# Nanobody edits against phosphoribosyl-AMP cyclohydrolase

The target was phosphoribosyl-AMP cyclohydrolase from a Calditrichota bacterium.

Target sequence: MSFLRKKKHGSNGHGARQGSGEFVLDDEHQVVLNSRGLVPVVLQDIISDEVLHLGYMDRWALNSTLEEKTVYYYRRSSGRLEKFGEKKGLEYEVKSIKLDRSRRSILMKVLSRDESTVIESSFIHEIEVLTER

Starting nanobody, numbered sequentially: QVQLVESGGGLVQSGDSLRLSCTASGRSISKLMVGWYRQAPGKRRELVADITRSGITSYADSVKGRFTISRDNTKDTVYLQMNSLKPEDTAVYYCNAFEISKLEPYWGKGTQVTVSS

Predicted starting complex, target first:
């Protein structure tokens, strides 16, 4: 059973709540962090358009990513910042950044600095969807 | 070892101004992202403002237009100018610093700001 709940948007667009807030990306753009101070980020390979990962950034991961143009993530399981792909010896250069309409999620197009053929999506468990006839 | 020392807190009246200072030792502040957080009794610690190494600033909605964060790298100090203070601004204010090469935030011990009506 799925239930679509229509939520009245009564806020005036402030965005900051209990450990949340805005992080300014540049003079014209900001992102809204959730109540834990995080924003979800989708990484997409700029060459293949493959979605590589969905992760989270706090304000320190955002700062690190923007200053070095290299993807850093907040790893929820360890509570620490990590460079994305570091365990596999990979670095991902940020080539473009887009926000969703509400500025609560980020799409980053990235380019691996290693041109090896070992570029993997973290979306590896395929579930068969019954397509119509 | 980075140490952060906050100063400038105190008791003031509604409508007054205060300037908080956060001075770093053990590391040049030019290499740090610095932020001010606050925590009122019974509430979660919340971001007030931060400033990146390049000078990009972010503010909580509740303080926009009233508070200004700035940095003076020659004094290894970050300031929070707080204007038009309200009783709801009463909290302990903490300085936070972050350096990319360490991947580790540092916290000061905090300074109390109390705004009476």
């Amino acid at each position: 059973m799925s239930f679509l709940r229509k939520k009245k948007h009564g806020s005036n667009g402030h965005g900051a709540r209990q450990g949340s807030g805005e992080f300014v990306l540049d003079d014209e753009h900001q992102v809204v962090l959730n109540s834990r101070g995080l924003v979800p980020v989708v990484l997409q390979d700029i060459i293949s358009d493959e979605v590589l990962h969905l992760g989270y950034m706090d304000r320190w991961a955002l700062n690190s990513t923007l200053e070095e143009k290299t993807v850093y993530y907040y790893r929820r399981s360890s509570g620490r910042l990590e460079k994305f792909g570091e365990k596999k010896g990979l670095e991902y250069e940020v080539k473009s950044i887009k926000l969703d309409r509400s500025r609560r999620s980020i799409l980053m197009k990235v380019l691996s600095r290693d041109e090896s053929t070992v570029i993997e999506s973290s979306f590896i468990h395929e579930i068969e969807v019954l397509t119509e006839r | 070892q980075v140490q952060l020392v906050e100063s400038g807190g105190g008791l003031v009246q509604s409508g007054d101004s205060l300037r908080l200072s956060c001075t770093a030792s053990g590391r040049s502040i030019s290499k740090l992202m610095v932020g001010w957080y606050r925590q009122a009794p019974g509430k979660r610690r919340e971001l007030v403002a931060d400033i990146t190494r390049s000078g990009i600033t972010s503010y909580a909605d509740s303080v926009k237009g009233r508070f200004t964060i700035s940095r003076d790298n020659t004094k290894d100090t970050v300031y929070l100018q707080m204007n038009s203070l309200k009783p709801e601004d009463t909290a302990v204010y903490y300085c936070n610093a972050f350096e990319i090469s360490k991947l580790e935030p540092y916290w000061g011990k905090g300074t109390q700001v109390t705004v009476s009506s």

All structures and binding outcomes below were computed, and none was measured.

## CDR2 and CDR3 contacts

The mutant Ser54→Leu + Ile56→Leu + Ile100→His was favored by the calculation and became the parent. In CDR2, Leu54 gave up serine's marginal contact with target Glu67, while Leu56 kept target Val24 and also reached Asp26. In CDR3, His100 lay against target Ser64, Glu67 and Glu68, as isoleucine had, and may suit that polar, acidic patch better. Binder Met33 also gained contact with target Trp60. No single edit could be credited.

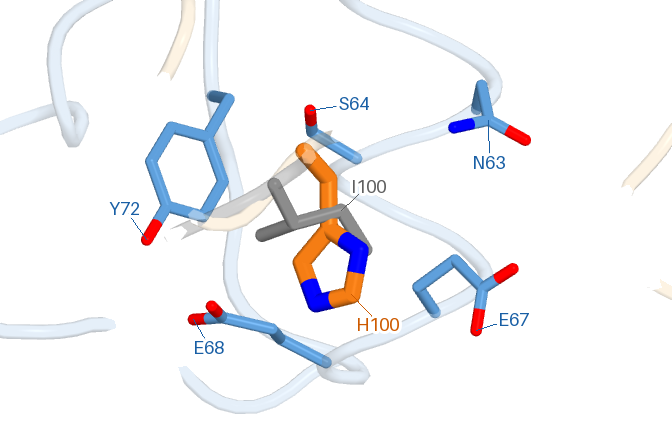
Ile100→His beside target Asn63, Ser64, Glu67, Glu68 and Tyr72, with the old side chain gray, the new one orange and the target blue. Dashes in these pictures mark polar contacts in a single prediction; the description keeps to bonds found in a majority of the models.

Phe98→Ala sharply decreased predicted affinity. The parent's CDR3 phenylalanine rested against target Trp60 and Leu81, and the mutant could not be placed reliably. A methyl group probably left too much of this hydrophobic surface uncovered.

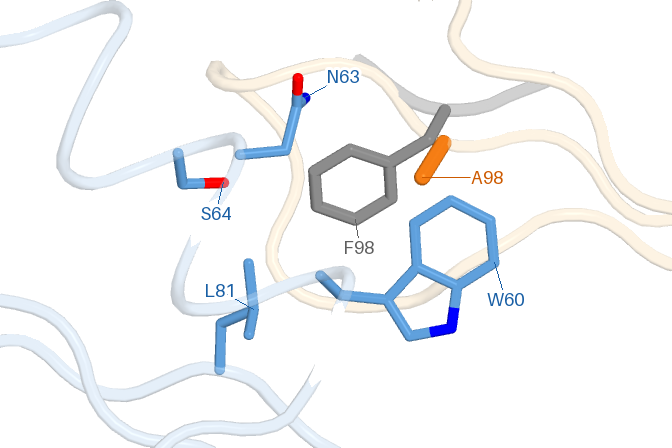
Phe98→Ala with target Trp60, Asn63, Ser64 and Leu81.

Asn96→Ala was predicted to be strongly deleterious. This CDR3 asparagine had both touched and hydrogen-bonded to target Trp60. Alanine is shorter and lacks the amide, which may explain why no dependable complex emerged.

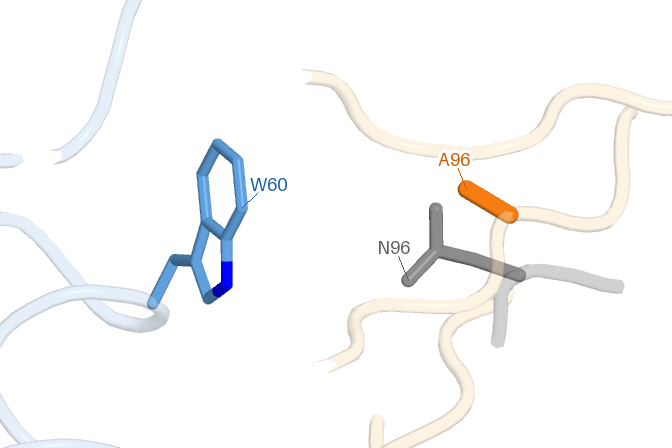
Asn96→Ala next to target Trp60.

Asp50→Leu + Thr57→Pro + Tyr59→Ala made the nanobody far less likely to bind, by the model, and left its position uncertain. Among these CDR2 residues, Asp50 had formed a salt bridge with target Arg59, whereas Thr57 and Tyr59 only grazed target Val24 and Glu22, respectively. Losing the charge pair was a plausible cause, though proline or the missing aromatic ring could also have disturbed the fold.

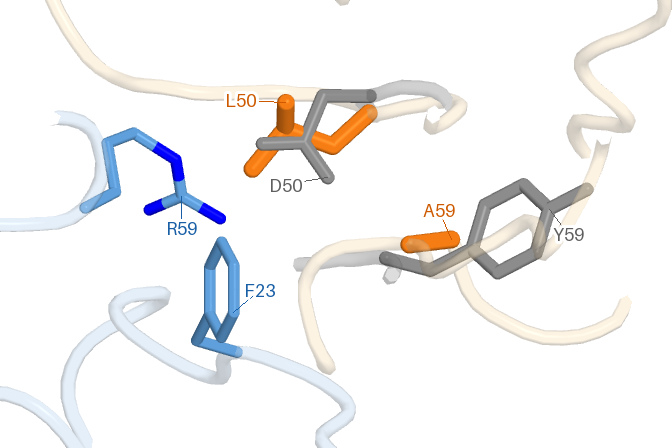
Asp50→Leu and Tyr59→Ala overlaid on the parent's pose, with target Phe23 and Arg59.

The calculation strongly disfavored Pro105→Arg. The compact CDR3 proline had sat against target Trp60, and with arginine no binding mode was well defined. A long, charged side chain may have sacrificed both that fit and the loop's rigidity.

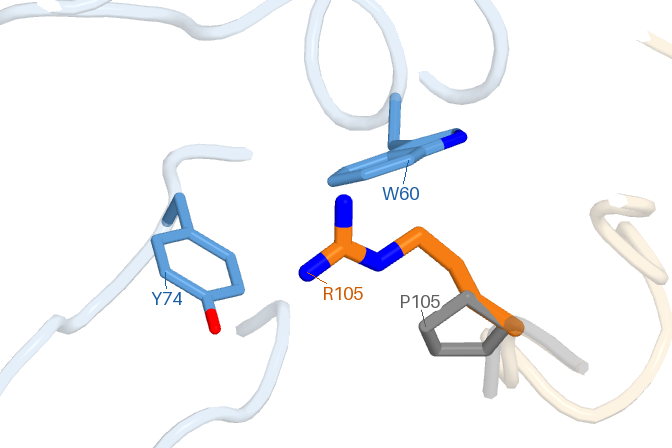
Pro105→Arg overlaid on the parent's pose, with target Trp60 and Tyr74.

With Leu56→Arg, predicted affinity fell steeply. Leucine had contacted target Val24 and Asp26, but the mutant gave no trustworthy structure. Despite the nearby acid, nonpolar packing appeared more useful here than a positive charge.

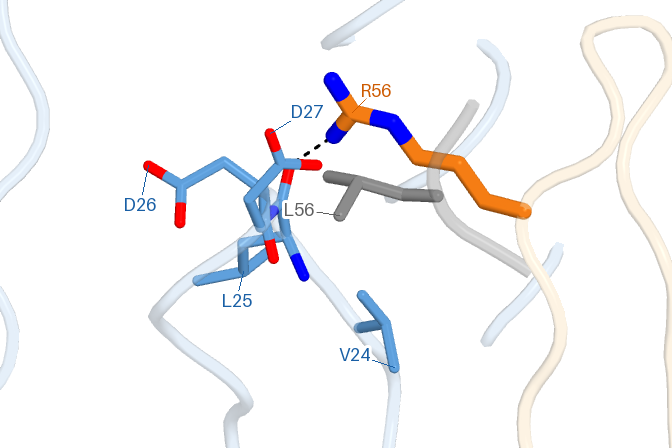
Leu56→Arg beside target Val24, Leu25, Asp26 and Asp27.

Ile29→Val + Leu56→Arg + His100→Pro was disfavored by the calculation, so the parent stood. Position 29 in CDR1 made no stable contact either way. In a shifted pose, Arg56 traded target Val24 and Asp26 for a hydrogen bond to Asn63, while Pro100 kept target Ser64 but exchanged Glu67 and Glu68 for Tyr72. Binder Met33 and Tyr37 gained contacts, but binder Ser58, Lys64 and Pro105 lost their links to target Val24, Glu22 and Trp60, respectively. The losses apparently outweighed the gains.

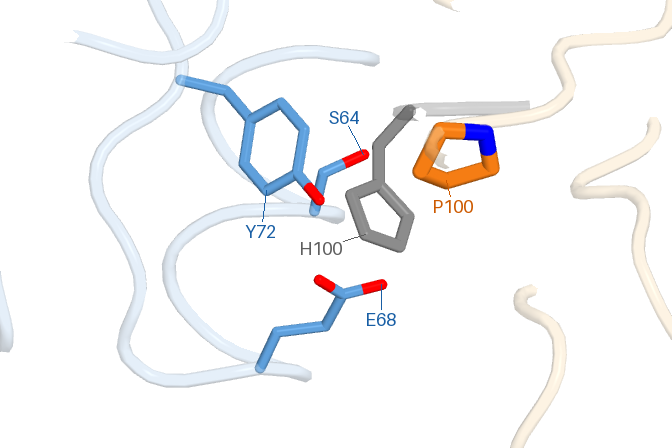
His100→Pro with target Ser64, Glu68 and Tyr72, the parent overlaid on the new pose.

## CDR1 and the contacts along the target helix

Val34→Leu increased predicted affinity and was carried forward. Neither side chain at this CDR1 position held a steady target contact. The pose shifted, however, bringing binder Arg44 against target Gln18 and adding a backbone hydrogen bond between binder His100 and target Ser64. The benefit was presumably indirect, perhaps through packing within the nanobody.

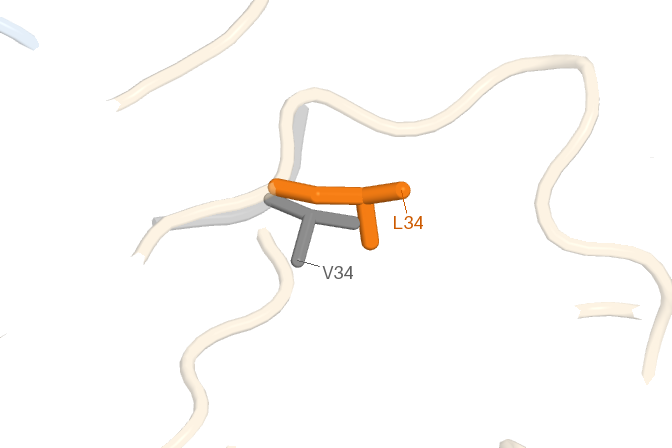
Val34→Leu, the parent overlaid on the new pose, with no target residue close enough to draw.

Arg53→Lys was predicted to be deleterious relative to this new parent. The CDR2 lysine kept the salt bridge to target Glu67 and lay against it, so charge alone seemed insufficient. As the binder moved, its His100 gained contacts with target Ser64 and Tyr72, but its Met33, Arg44 and Phe98 parted from target Trp60, Gln18 and Asn63, respectively. Arginine's broader, longer-reaching charged group may support a better alignment.

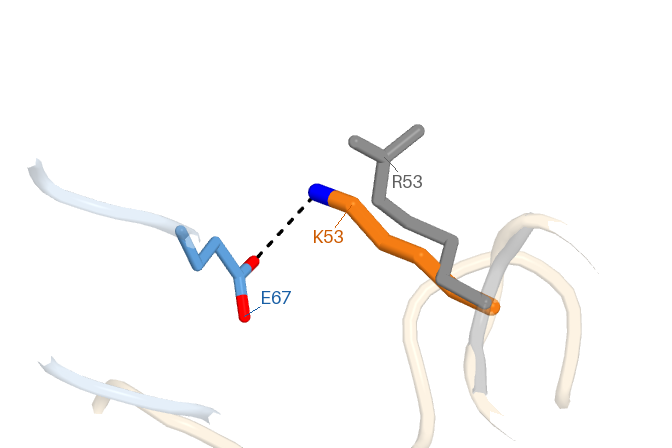
Arg53→Lys with target Glu67, the parent overlaid on the new pose.

Asp50→Tyr caused a large decrease in predicted affinity. It removed the carboxylate that paired with target Arg59, and no reliable complex was found. Together with the earlier mutant containing Leu50, this suggested a need for a small, acidic side chain.

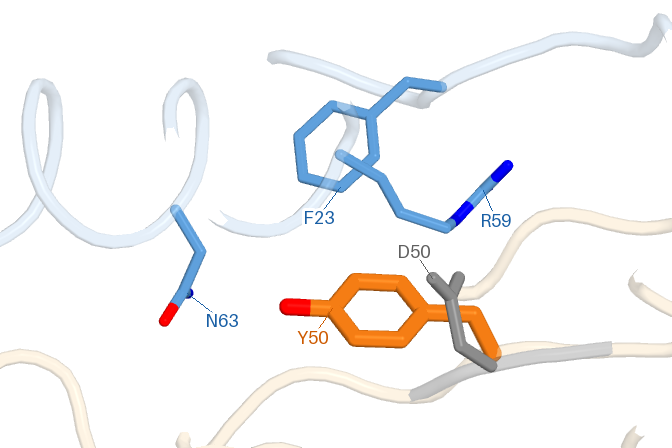
Asp50→Tyr overlaid on the parent's pose, with target Phe23, Arg59 and Asn63.

Phe98→Tyr was much less likely to bind, by the model. Phenylalanine had nestled among target Trp60, Asn63 and Leu81, and adding a hydroxyl left the binding mode unresolved. Since alanine was also disfavored, the site probably needs a full ring but cannot accommodate a polar tip.

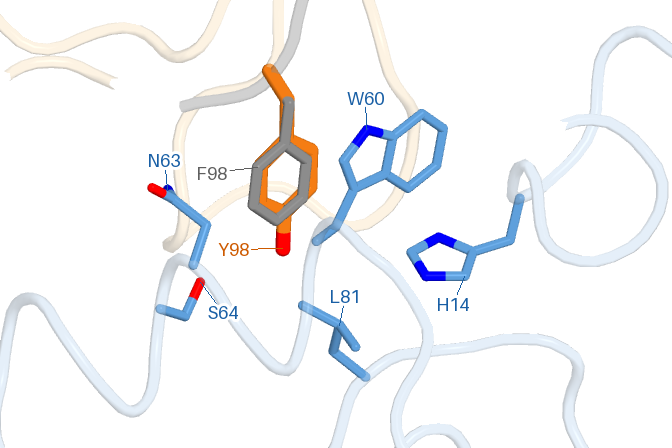
Phe98→Tyr among target His14, Trp60, Asn63, Ser64 and Leu81.

Predicted affinity decreased with Arg53→Tyr. Tyrosine leaned on target Glu67 but could not replace the salt bridge. The pose changed, separating binder Met33 from target Trp60 and binder Phe98 from target Asn63, rearranging the contacts of binder His100, and bringing binder Asp61 near the like-charged target Glu22. As with lysine, the cost seemed to spread beyond the edited site.

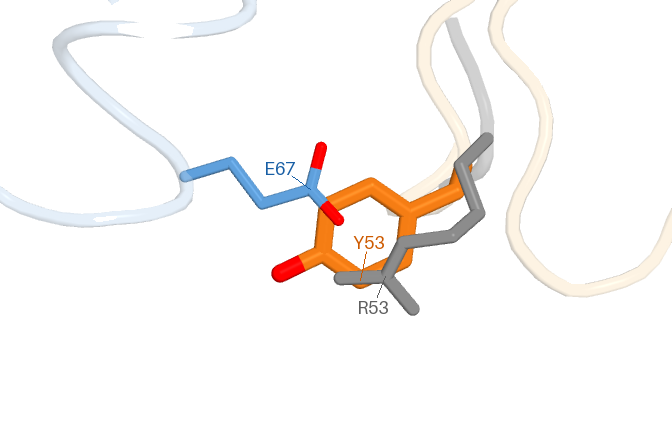
Arg53→Tyr beside target Glu67.

## The CDR3 loop and the edge of CDR2

Lys102→Ser was predicted to be beneficial, and this mutant became the parent. Neither residue at this CDR3 position engaged the target steadily. The pose shifted and binder Arg44 left target Gln18, so the contacts did not explain the gain.

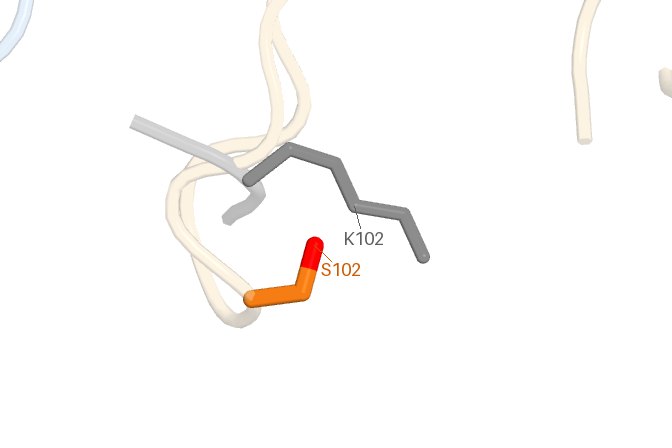
Lys102→Ser, with no target residue close enough to draw.

The calculation disfavored Thr57→Ile. Both side chains only brushed target Val24. Elsewhere, binder Met33 lost target Trp60, binder His100 and Ser101 lost backbone hydrogen bonds to target Ser64 and Glu68, and binder Asp61 approached target Glu22. The effect thus appeared indirect.

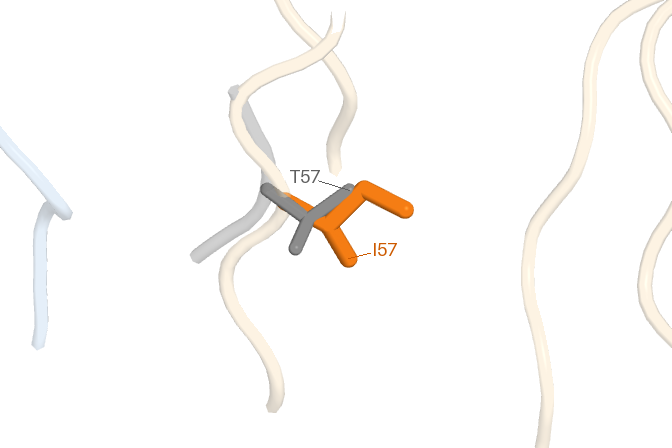
Thr57→Ile, with no target residue near enough to show.

Leu103→Ile greatly decreased predicted affinity. Leucine had lain against target Tyr72 and Leu81, whereas isoleucine met target Arg80 instead. In the altered pose, binder Tyr37 reached target Trp60, but binder Ser101 lost its backbone hydrogen bond to target Glu68. Because the two side chains are isomers, branching nearer the backbone probably spoiled the fit.

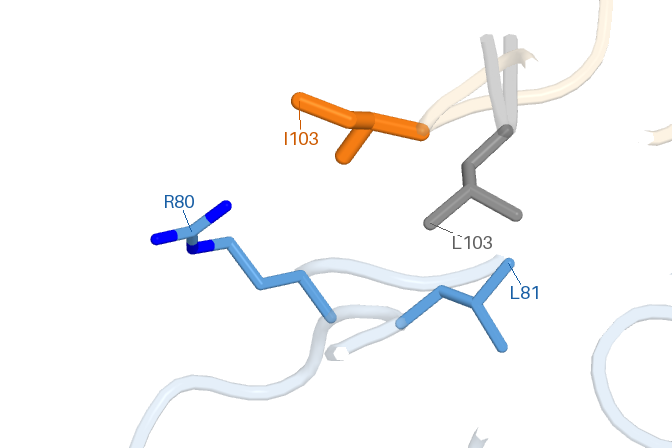
Leu103→Ile with target Arg80 and Leu81, the parent overlaid on the new pose.

Asn96→Asp + His100→Leu + Ser101→Asp was predicted to be highly deleterious and yielded no credible complex. In the parent, Asn96 touched target Trp60, His100 contacted target Glu67 and hydrogen-bonded with Ser64 and Glu68, and Ser101 made a backbone hydrogen bond to target Glu68. Adding acids near these glutamates while removing histidine's polar ring may have been responsible, but the edits were not tested separately.

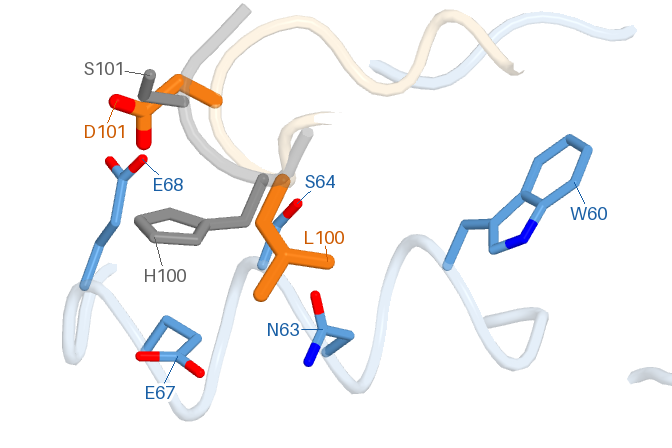
His100→Leu and Ser101→Asp overlaid on the parent's pose, with target Trp60, Asn63, Ser64, Glu67 and Glu68.

## The whole interface

The best design carried Val34→Leu + Ser54→Leu + Ile56→Leu + Ile100→His + Lys102→Ser. By the model, it was far more likely to bind than the starting nanobody, and its interface was predicted with confidence.

Final sequence: QVQLVESGGGLVQSGDSLRLSCTASGRSISKLMLGWYRQAPGKRRELVADITRLGLTSYADSVKGRFTISRDNTKDTVYLQMNSLKPEDTAVYYCNAFEHSSLEPYWGKGTQVTVSS

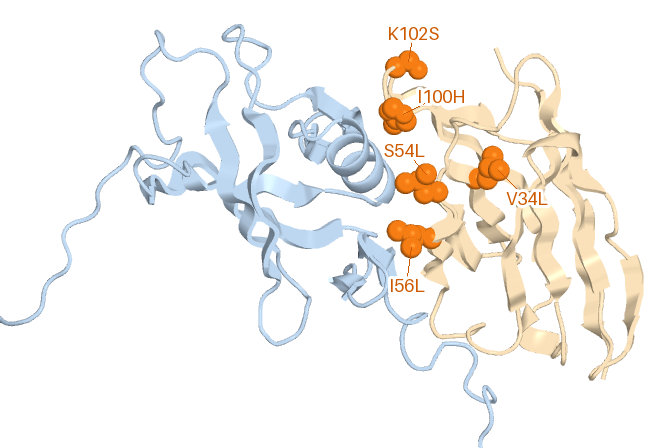
The final complex, with the target pale blue, the binder pale orange and side chains that differ from the start as orange spheres.

The predictions favored a binder that surrounded target Trp60 with Met33, Asn96, Phe98, Pro105 and Trp107. Among the side chains tried, they preferred a neutral amide at binder position 96, an unsubstituted aromatic ring at 98, proline at 105, and leucine at 103 against target Tyr72 and Leu81.

Around this center, they favored binder Asp50 opposite target Arg59, binder Arg53 opposite target Glu67, and an aliphatic residue at 56 against target Val24. Binder His100 offered hydrogen bonds to the target helix, although its benefit was never isolated. The predictions argued against breaking those salt bridges, placing arginine at 56 or 105, and possibly adding acids to CDR3. Even conservative edits at contact positions were disfavored, whereas both favored single edits, Val34→Leu and Lys102→Ser, lay outside the steady contacts.